Mutating a minibinder against the chaperone FliS

The target is FliS, a flagellar secretion chaperone from a Geminicoccaceae bacterium. The site is a largely helical surface that mixes charged and polar side chains with tyrosines and isoleucines.

Target sequence: MYPTMQNQYRAAQAYQTAAETVTAAQAIVMLYDGAIRRVSEARRAIGEKRIEDRYHSISRAYAIVNGLQCHLDFDAGGEVARLLDRYYTYILHRLTEVNIQNDAGICDEILERLREMRSSWARIADDSDTRTAQDATAQMPAALTA

Starting minibinder, 84 residues: MVDELRELYKEALKAAGGNKKDVNKIRDVFEGIAYLIELKESGSPRLKKYLKSFKKFLKKAFDGSKFSPYFRKAYKIFEKYEKE

All structures and binding changes here are computed, and none is confirmed by measurement. Each trial mutates the parent, meaning the best binder so far.

Once the arginine 27 to glycine mutation is in the sequence, predicted affinity is far lower. The arginine, on the binder's second helix, lies against target Tyr62 and Thr96, and without it the model finds no reliable binding position. Glycine removes that packing and tends to loosen helices, so either effect could be responsible.

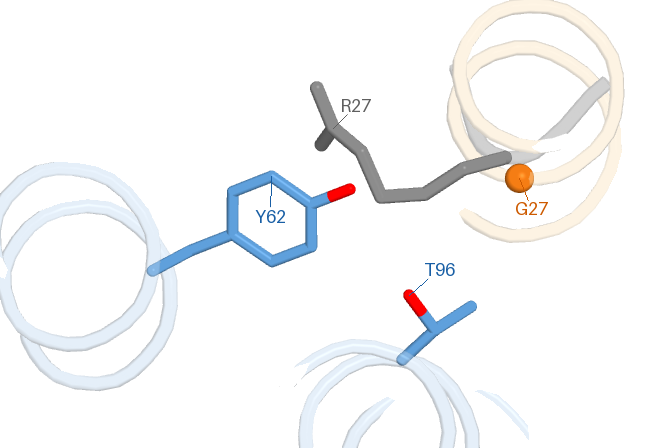
Arginine 27 to glycine near target Tyr62 and Thr96, with the old side chain gray, the new one orange and target residues blue. Throughout, dashed lines are the polar contacts of just the one model drawn; the discussion ignores those that don't recur across predictions.

Glutamate 38 to valine is worth a look, because it sharply impairs predicted binding. Further along the second helix, the glutamate touches target Ile51 and forms a salt bridge with target Arg54. Valine cannot pair with a charge, which may be why the variant has no dependable placement.

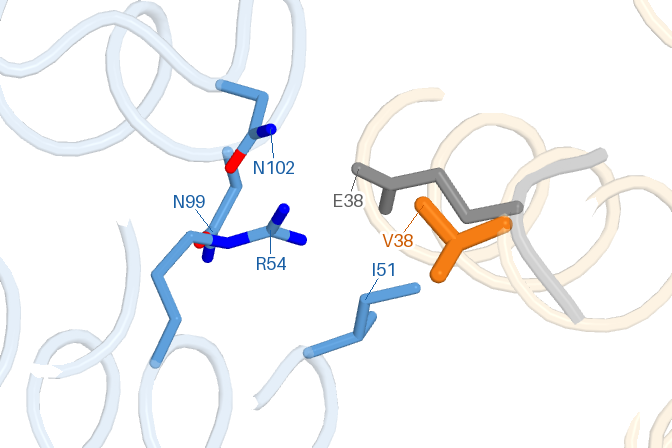
Glutamate 38 to valine, overlaid on the parent's pose, with target Ile51, Arg54, Asn99 and Asn102.

Benchmarked against the parent, the glutamate 31 to leucine variant ranks about equally for predicted binding. This second-helix glutamate contacts target Thr96 and hydrogen bonds to target Asn99. Leucine keeps Thr96 and trades Asn99 for target Ile100. The binder shifts, gaining a backbone hydrogen bond from its Met1 to Ile100, while its Arg6 loses both a salt bridge to target Glu97 and a close approach to target Arg94. Gains and losses seem to cancel, and the parent stays.

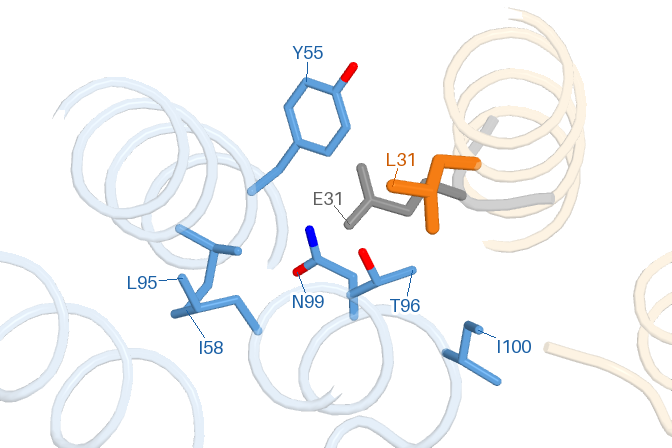
Glutamate 31 to leucine among target Tyr55, Thr96, Asn99 and Ile100.

Following the tyrosine 9 to lysine mutation, the binder is expected to bind far more weakly. The tyrosine projects from the first helix onto target Thr96 and Ile100. A flexible, charged chain is probably a poor substitute for a broad ring on this partly nonpolar patch, and the variant's position becomes uncertain.

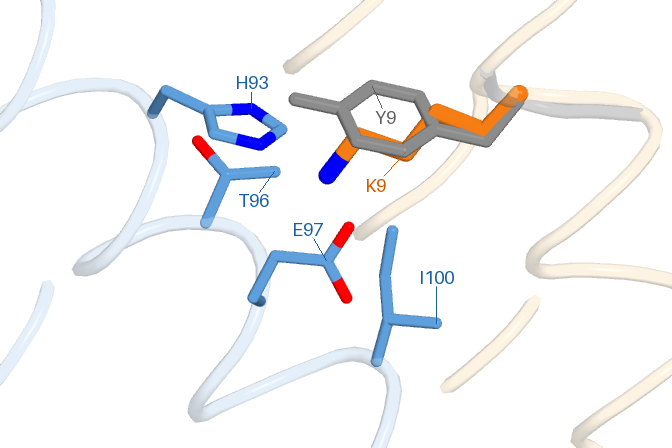
Tyrosine 9 to lysine, overlaid on the parent's pose, with target His93, Thr96, Glu97 and Ile100.

The bottom line on glutamate 31 to aspartate is much poorer predicted binding. No convincing complex forms in the model, although the charge is unchanged. Since leucine is tolerated here, losing the hydrogen bond to target Asn99 is unlikely to be the whole cause. The shorter side chain may hold its charge where neither water nor a partner can satisfy it.

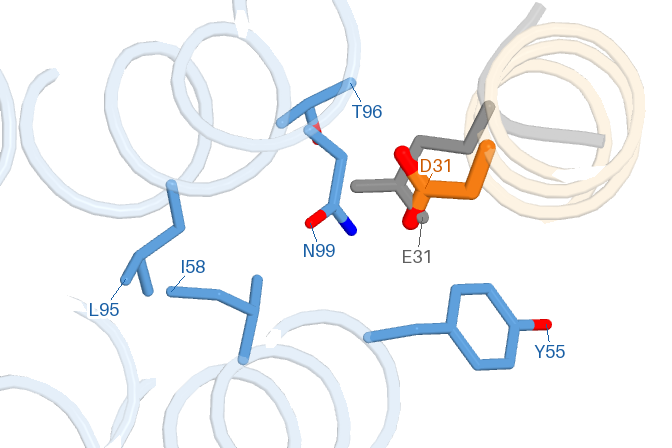
Glutamate 31 to aspartate among target Tyr55, Ile58, Leu95, Thr96 and Asn99.

Once arginine 6 to histidine is in place, predicted affinity is far higher. The first-helix arginine forms a salt bridge with target Glu97 and touches target Gln101, but also sits near the target's positive Arg94. Histidine hydrogen bonds to Glu97 and Gln101 and rests against target Ile100. Binder Tyr9 gains a hydrogen bond to target His93, while binder Ala34 eases away from Ile100. A compact, mostly neutral ring plausibly keeps polar contacts without the repulsion. This variant becomes the parent.

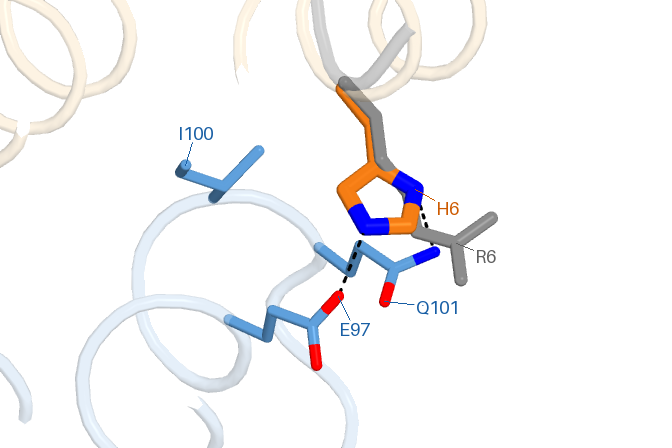
Arginine 6 to histidine beside target Glu97, Ile100 and Gln101.

Glycine 32 to isoleucine merits a look, because it greatly weakens modelled binding. This second-helix glycine has no steady target contact, and the variant cannot be placed reliably, so contacts do not explain the result. The added bulk may crowd its neighbours in this parent.

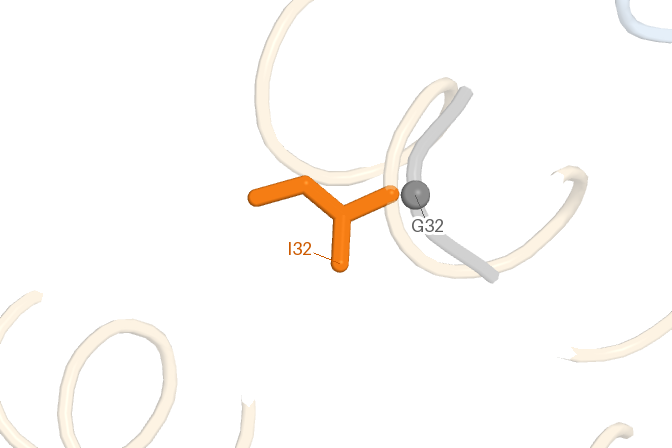
Glycine 32 to isoleucine, overlaid on the parent's pose, with no target residue close enough to draw.

Compared with the parent, the variant combining histidine 6 to isoleucine with alanine 34 to leucine ranks far lower for predicted binding. Isoleucine cannot make the histidine's hydrogen bonds to target Glu97 and Gln101. Leucine adds bulk on the second helix where alanine only grazes target Tyr55, Asn99 and Ile100. Either mutation could account for the lack of a clear binding position.

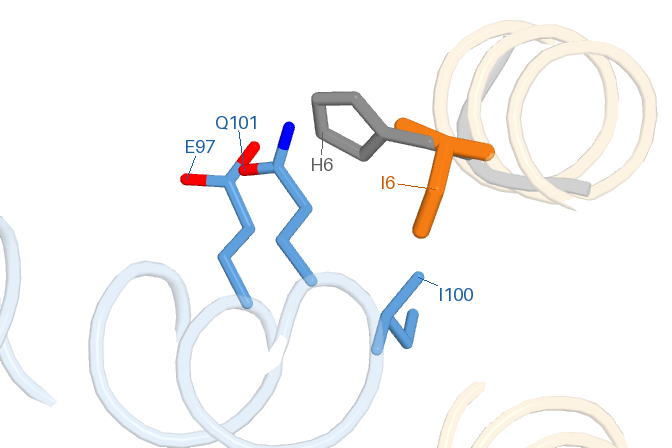
Histidine 6 to isoleucine, overlaid on the parent's pose, with target Glu97, Ile100 and Gln101.

Following lysine 10 to phenylalanine and tyrosine 35 to glutamate, the binder is predicted to bind much more weakly. The first-helix lysine only brushes target Glu97, whereas the second-helix tyrosine lies against target Ile51, Glu52 and Tyr55. Replacing that ring with a negative charge near Glu52 is a plausible cause, but the variant's placement is unreliable and neither mutation is tested alone.

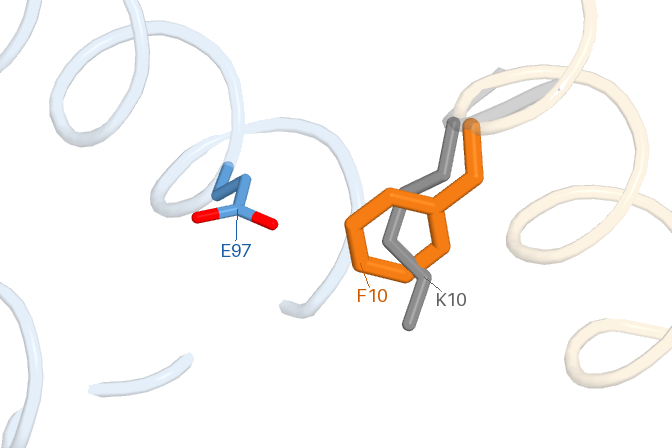
Lysine 10 to phenylalanine, overlaid on the parent's pose, with target Glu97.

For glutamate 31 to serine, the bottom line is improved predicted binding. Serine gives up the glutamate's contacts with target Thr96 and Tyr55 but keeps the hydrogen bond to target Asn99. Binder Asn24 gains a hydrogen bond to target Asn66, and binder Arg27 now bonds to the backbone of target Thr89 and touches target Leu92. A small, uncharged side chain may let the helix seat better. Ser31 is carried forward with His6.

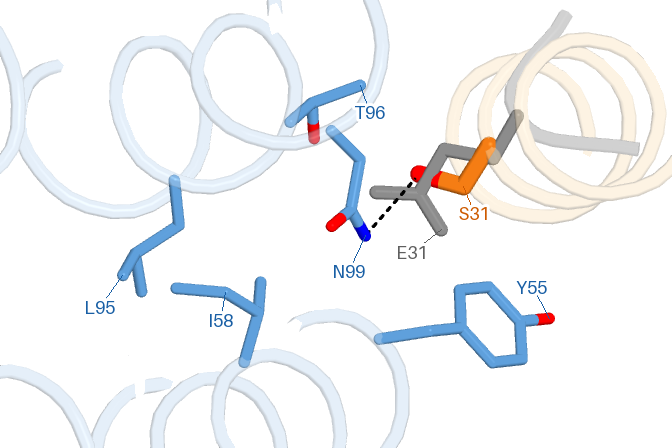
Glutamate 31 to serine among target Tyr55, Ile58, Leu95, Thr96 and Asn99.

Once glycine 32 to isoleucine and tyrosine 35 to leucine are both in the sequence, predicted affinity is higher. Isoleucine rests on target Tyr55, which glycine hardly reaches. Leucine also contacts Tyr55, giving up the old ring's packing with target Ile51 and Glu52. On the binder's third helix, Tyr50 gains contact with target Glu52 and a hydrogen bond to target His56, and Phe54 meets target Tyr55. Since Ile32 alone fares badly in an earlier parent, Leu35, Ser31 or both may make room for it. Both mutations join the parent.

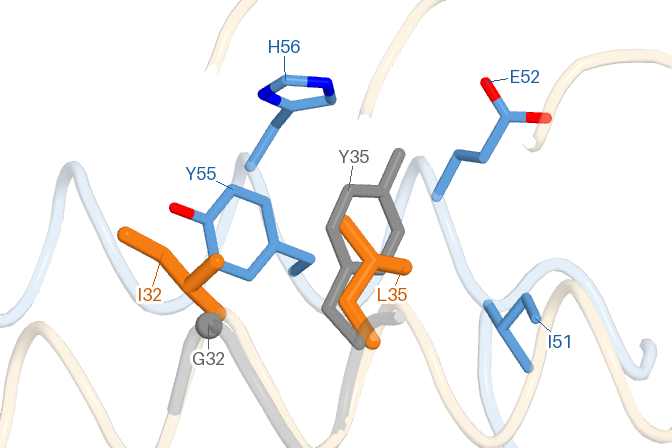
Tyrosine 35 to leucine and glycine 32 to isoleucine, with target Ile51, Glu52, Tyr55 and His56.

Phenylalanine 54 to isoleucine deserves attention, because it severely impairs computed binding. The binder's ring lies against target Tyr55, and its replacement leaves no trustworthy pose. Both side chains are hydrophobic, so the ring's shape or reach probably matters, either at the interface or within the binder's fold.

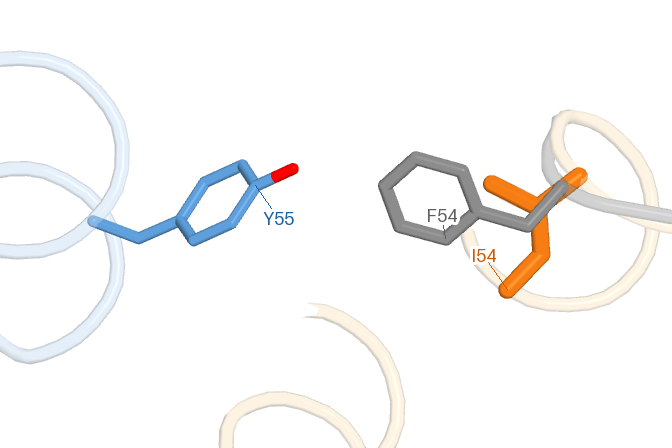
Phenylalanine 54 to isoleucine, overlaid on the parent's pose, with target Tyr55.

Benchmarked against the parent, the variant with histidine 6 to tryptophan and arginine 27 to glutamate ranks far lower for predicted binding. The binder adopts a different pose. Its residue 6 leaves target Glu97, Ile100 and Gln101 for target Gln26, Val29, Met30 and Ala125. Its residue 27 leaves the patch around target Tyr62 and pairs with target Arg37, close to the like charge of target Asp33. Extra bulk, reversed charge or both may disrupt the original interface, and the new contacts apparently do not compensate.

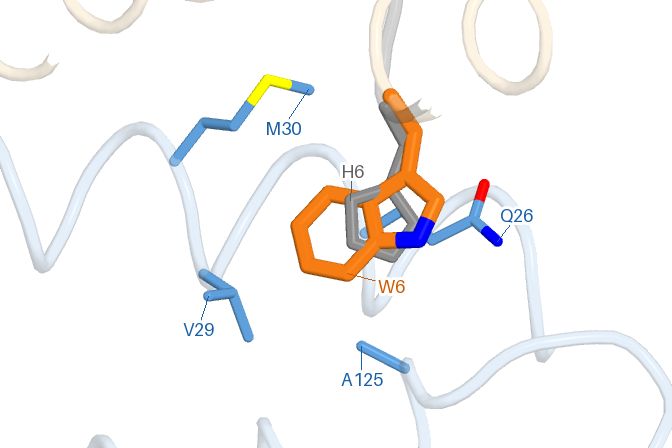
Histidine 6 to tryptophan, with the parent overlaid on the new pose, beside target Gln26, Val29, Met30 and Ala125.

Following glutamate 38 to serine, the binder is expected to bind far more weakly. Serine is polar but too short and uncharged to replace the salt bridge to target Arg54, and no clear pose emerges. Together with the valine result, this suggests that the position needs glutamate's charge, its reach toward target Ile51 and Arg54, or both.

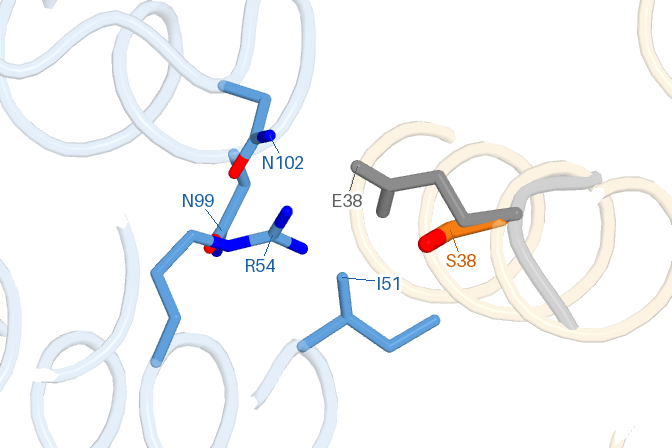
Glutamate 38 to serine, overlaid on the parent's pose, with target Ile51, Arg54, Asn99 and Asn102.

The upshot of tyrosine 50 to valine is much poorer predicted binding. The tyrosine hydrogen bonds to target Glu52 and His56, whereas valine scarcely reaches Glu52. Binder Asn24 also loses its packing against target Tyr62. The long ring with a hydroxyl at its tip seems to suit these polar partners.

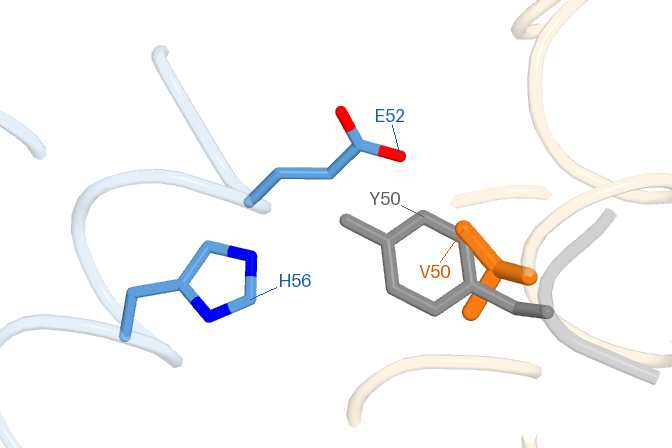
Tyrosine 50 to valine beside target Glu52 and His56.

Set against the parent, the variant with arginine 27 to valine and arginine 46 to tryptophan ranks far lower for predicted binding. Valine cannot reproduce binder Arg27's hydrogen bonds to target Tyr62 and the Thr89 backbone. Tryptophan, on the third helix, cannot keep binder Arg46's salt bridge to target Glu52. The variant has no reliable placement, and the two effects cannot be separated.

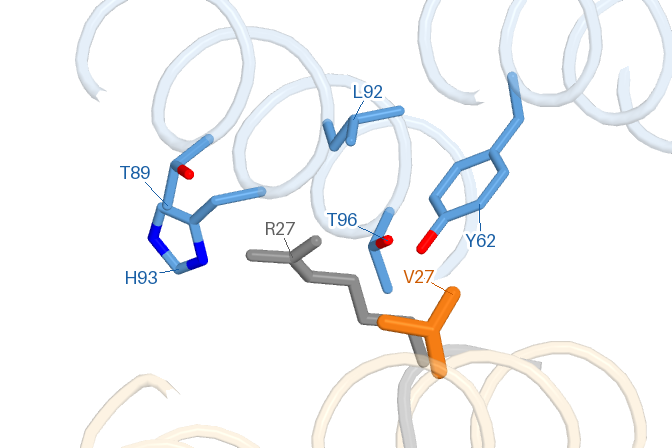
Arginine 27 to valine, overlaid on the parent's pose, with target Tyr62, Thr89, Leu92, His93 and Thr96.

The best design carries arginine 6 to histidine, glutamate 31 to serine, glycine 32 to isoleucine and tyrosine 35 to leucine. Its predicted binding is far better than the starting design's, and its interface is modelled with confidence.

Final sequence: MVDELHELYKEALKAAGGNKKDVNKIRDVFSIIALLIELKESGSPRLKKYLKSFKKFLKKAFDGSKFSPYFRKAYKIFEKYEKE

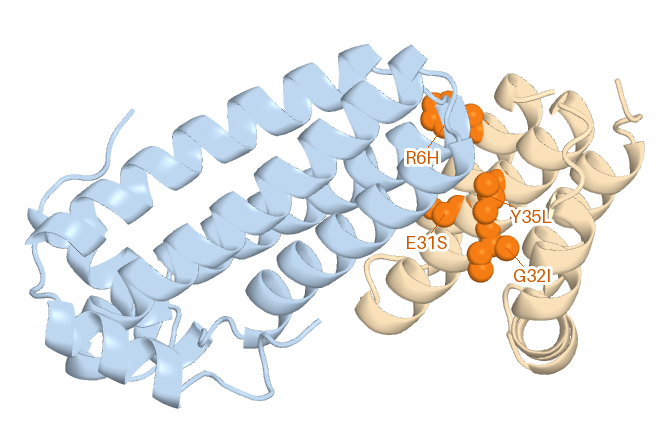
The final complex, with the target pale blue, the binder pale orange and side chains that differ from the start as orange spheres.

On the binder's first helix, the predictions favor histidine at 6, hydrogen bonding to target Glu97 and Gln101, and tyrosine at 9 against target His93, Thr96 and Ile100. On the second, they favor arginine at 27 reaching target Tyr62 and Thr89, a small neutral hydrogen bonding group at 31 for target Asn99, and glutamate at 38 opposite target Arg54. Target Tyr55 is best served by a hydrophobic cluster of binder Ile32, Leu35 and Phe54, with binder Tyr50 bonding to target Glu52 and His56 nearby.

The predictions disfavor shortening binder residues 27, 38 or 50, replacing the rings at 9 or 54, placing aspartate at 31, and adding isoleucine at 32 without the accompanying changes at 31 and 35.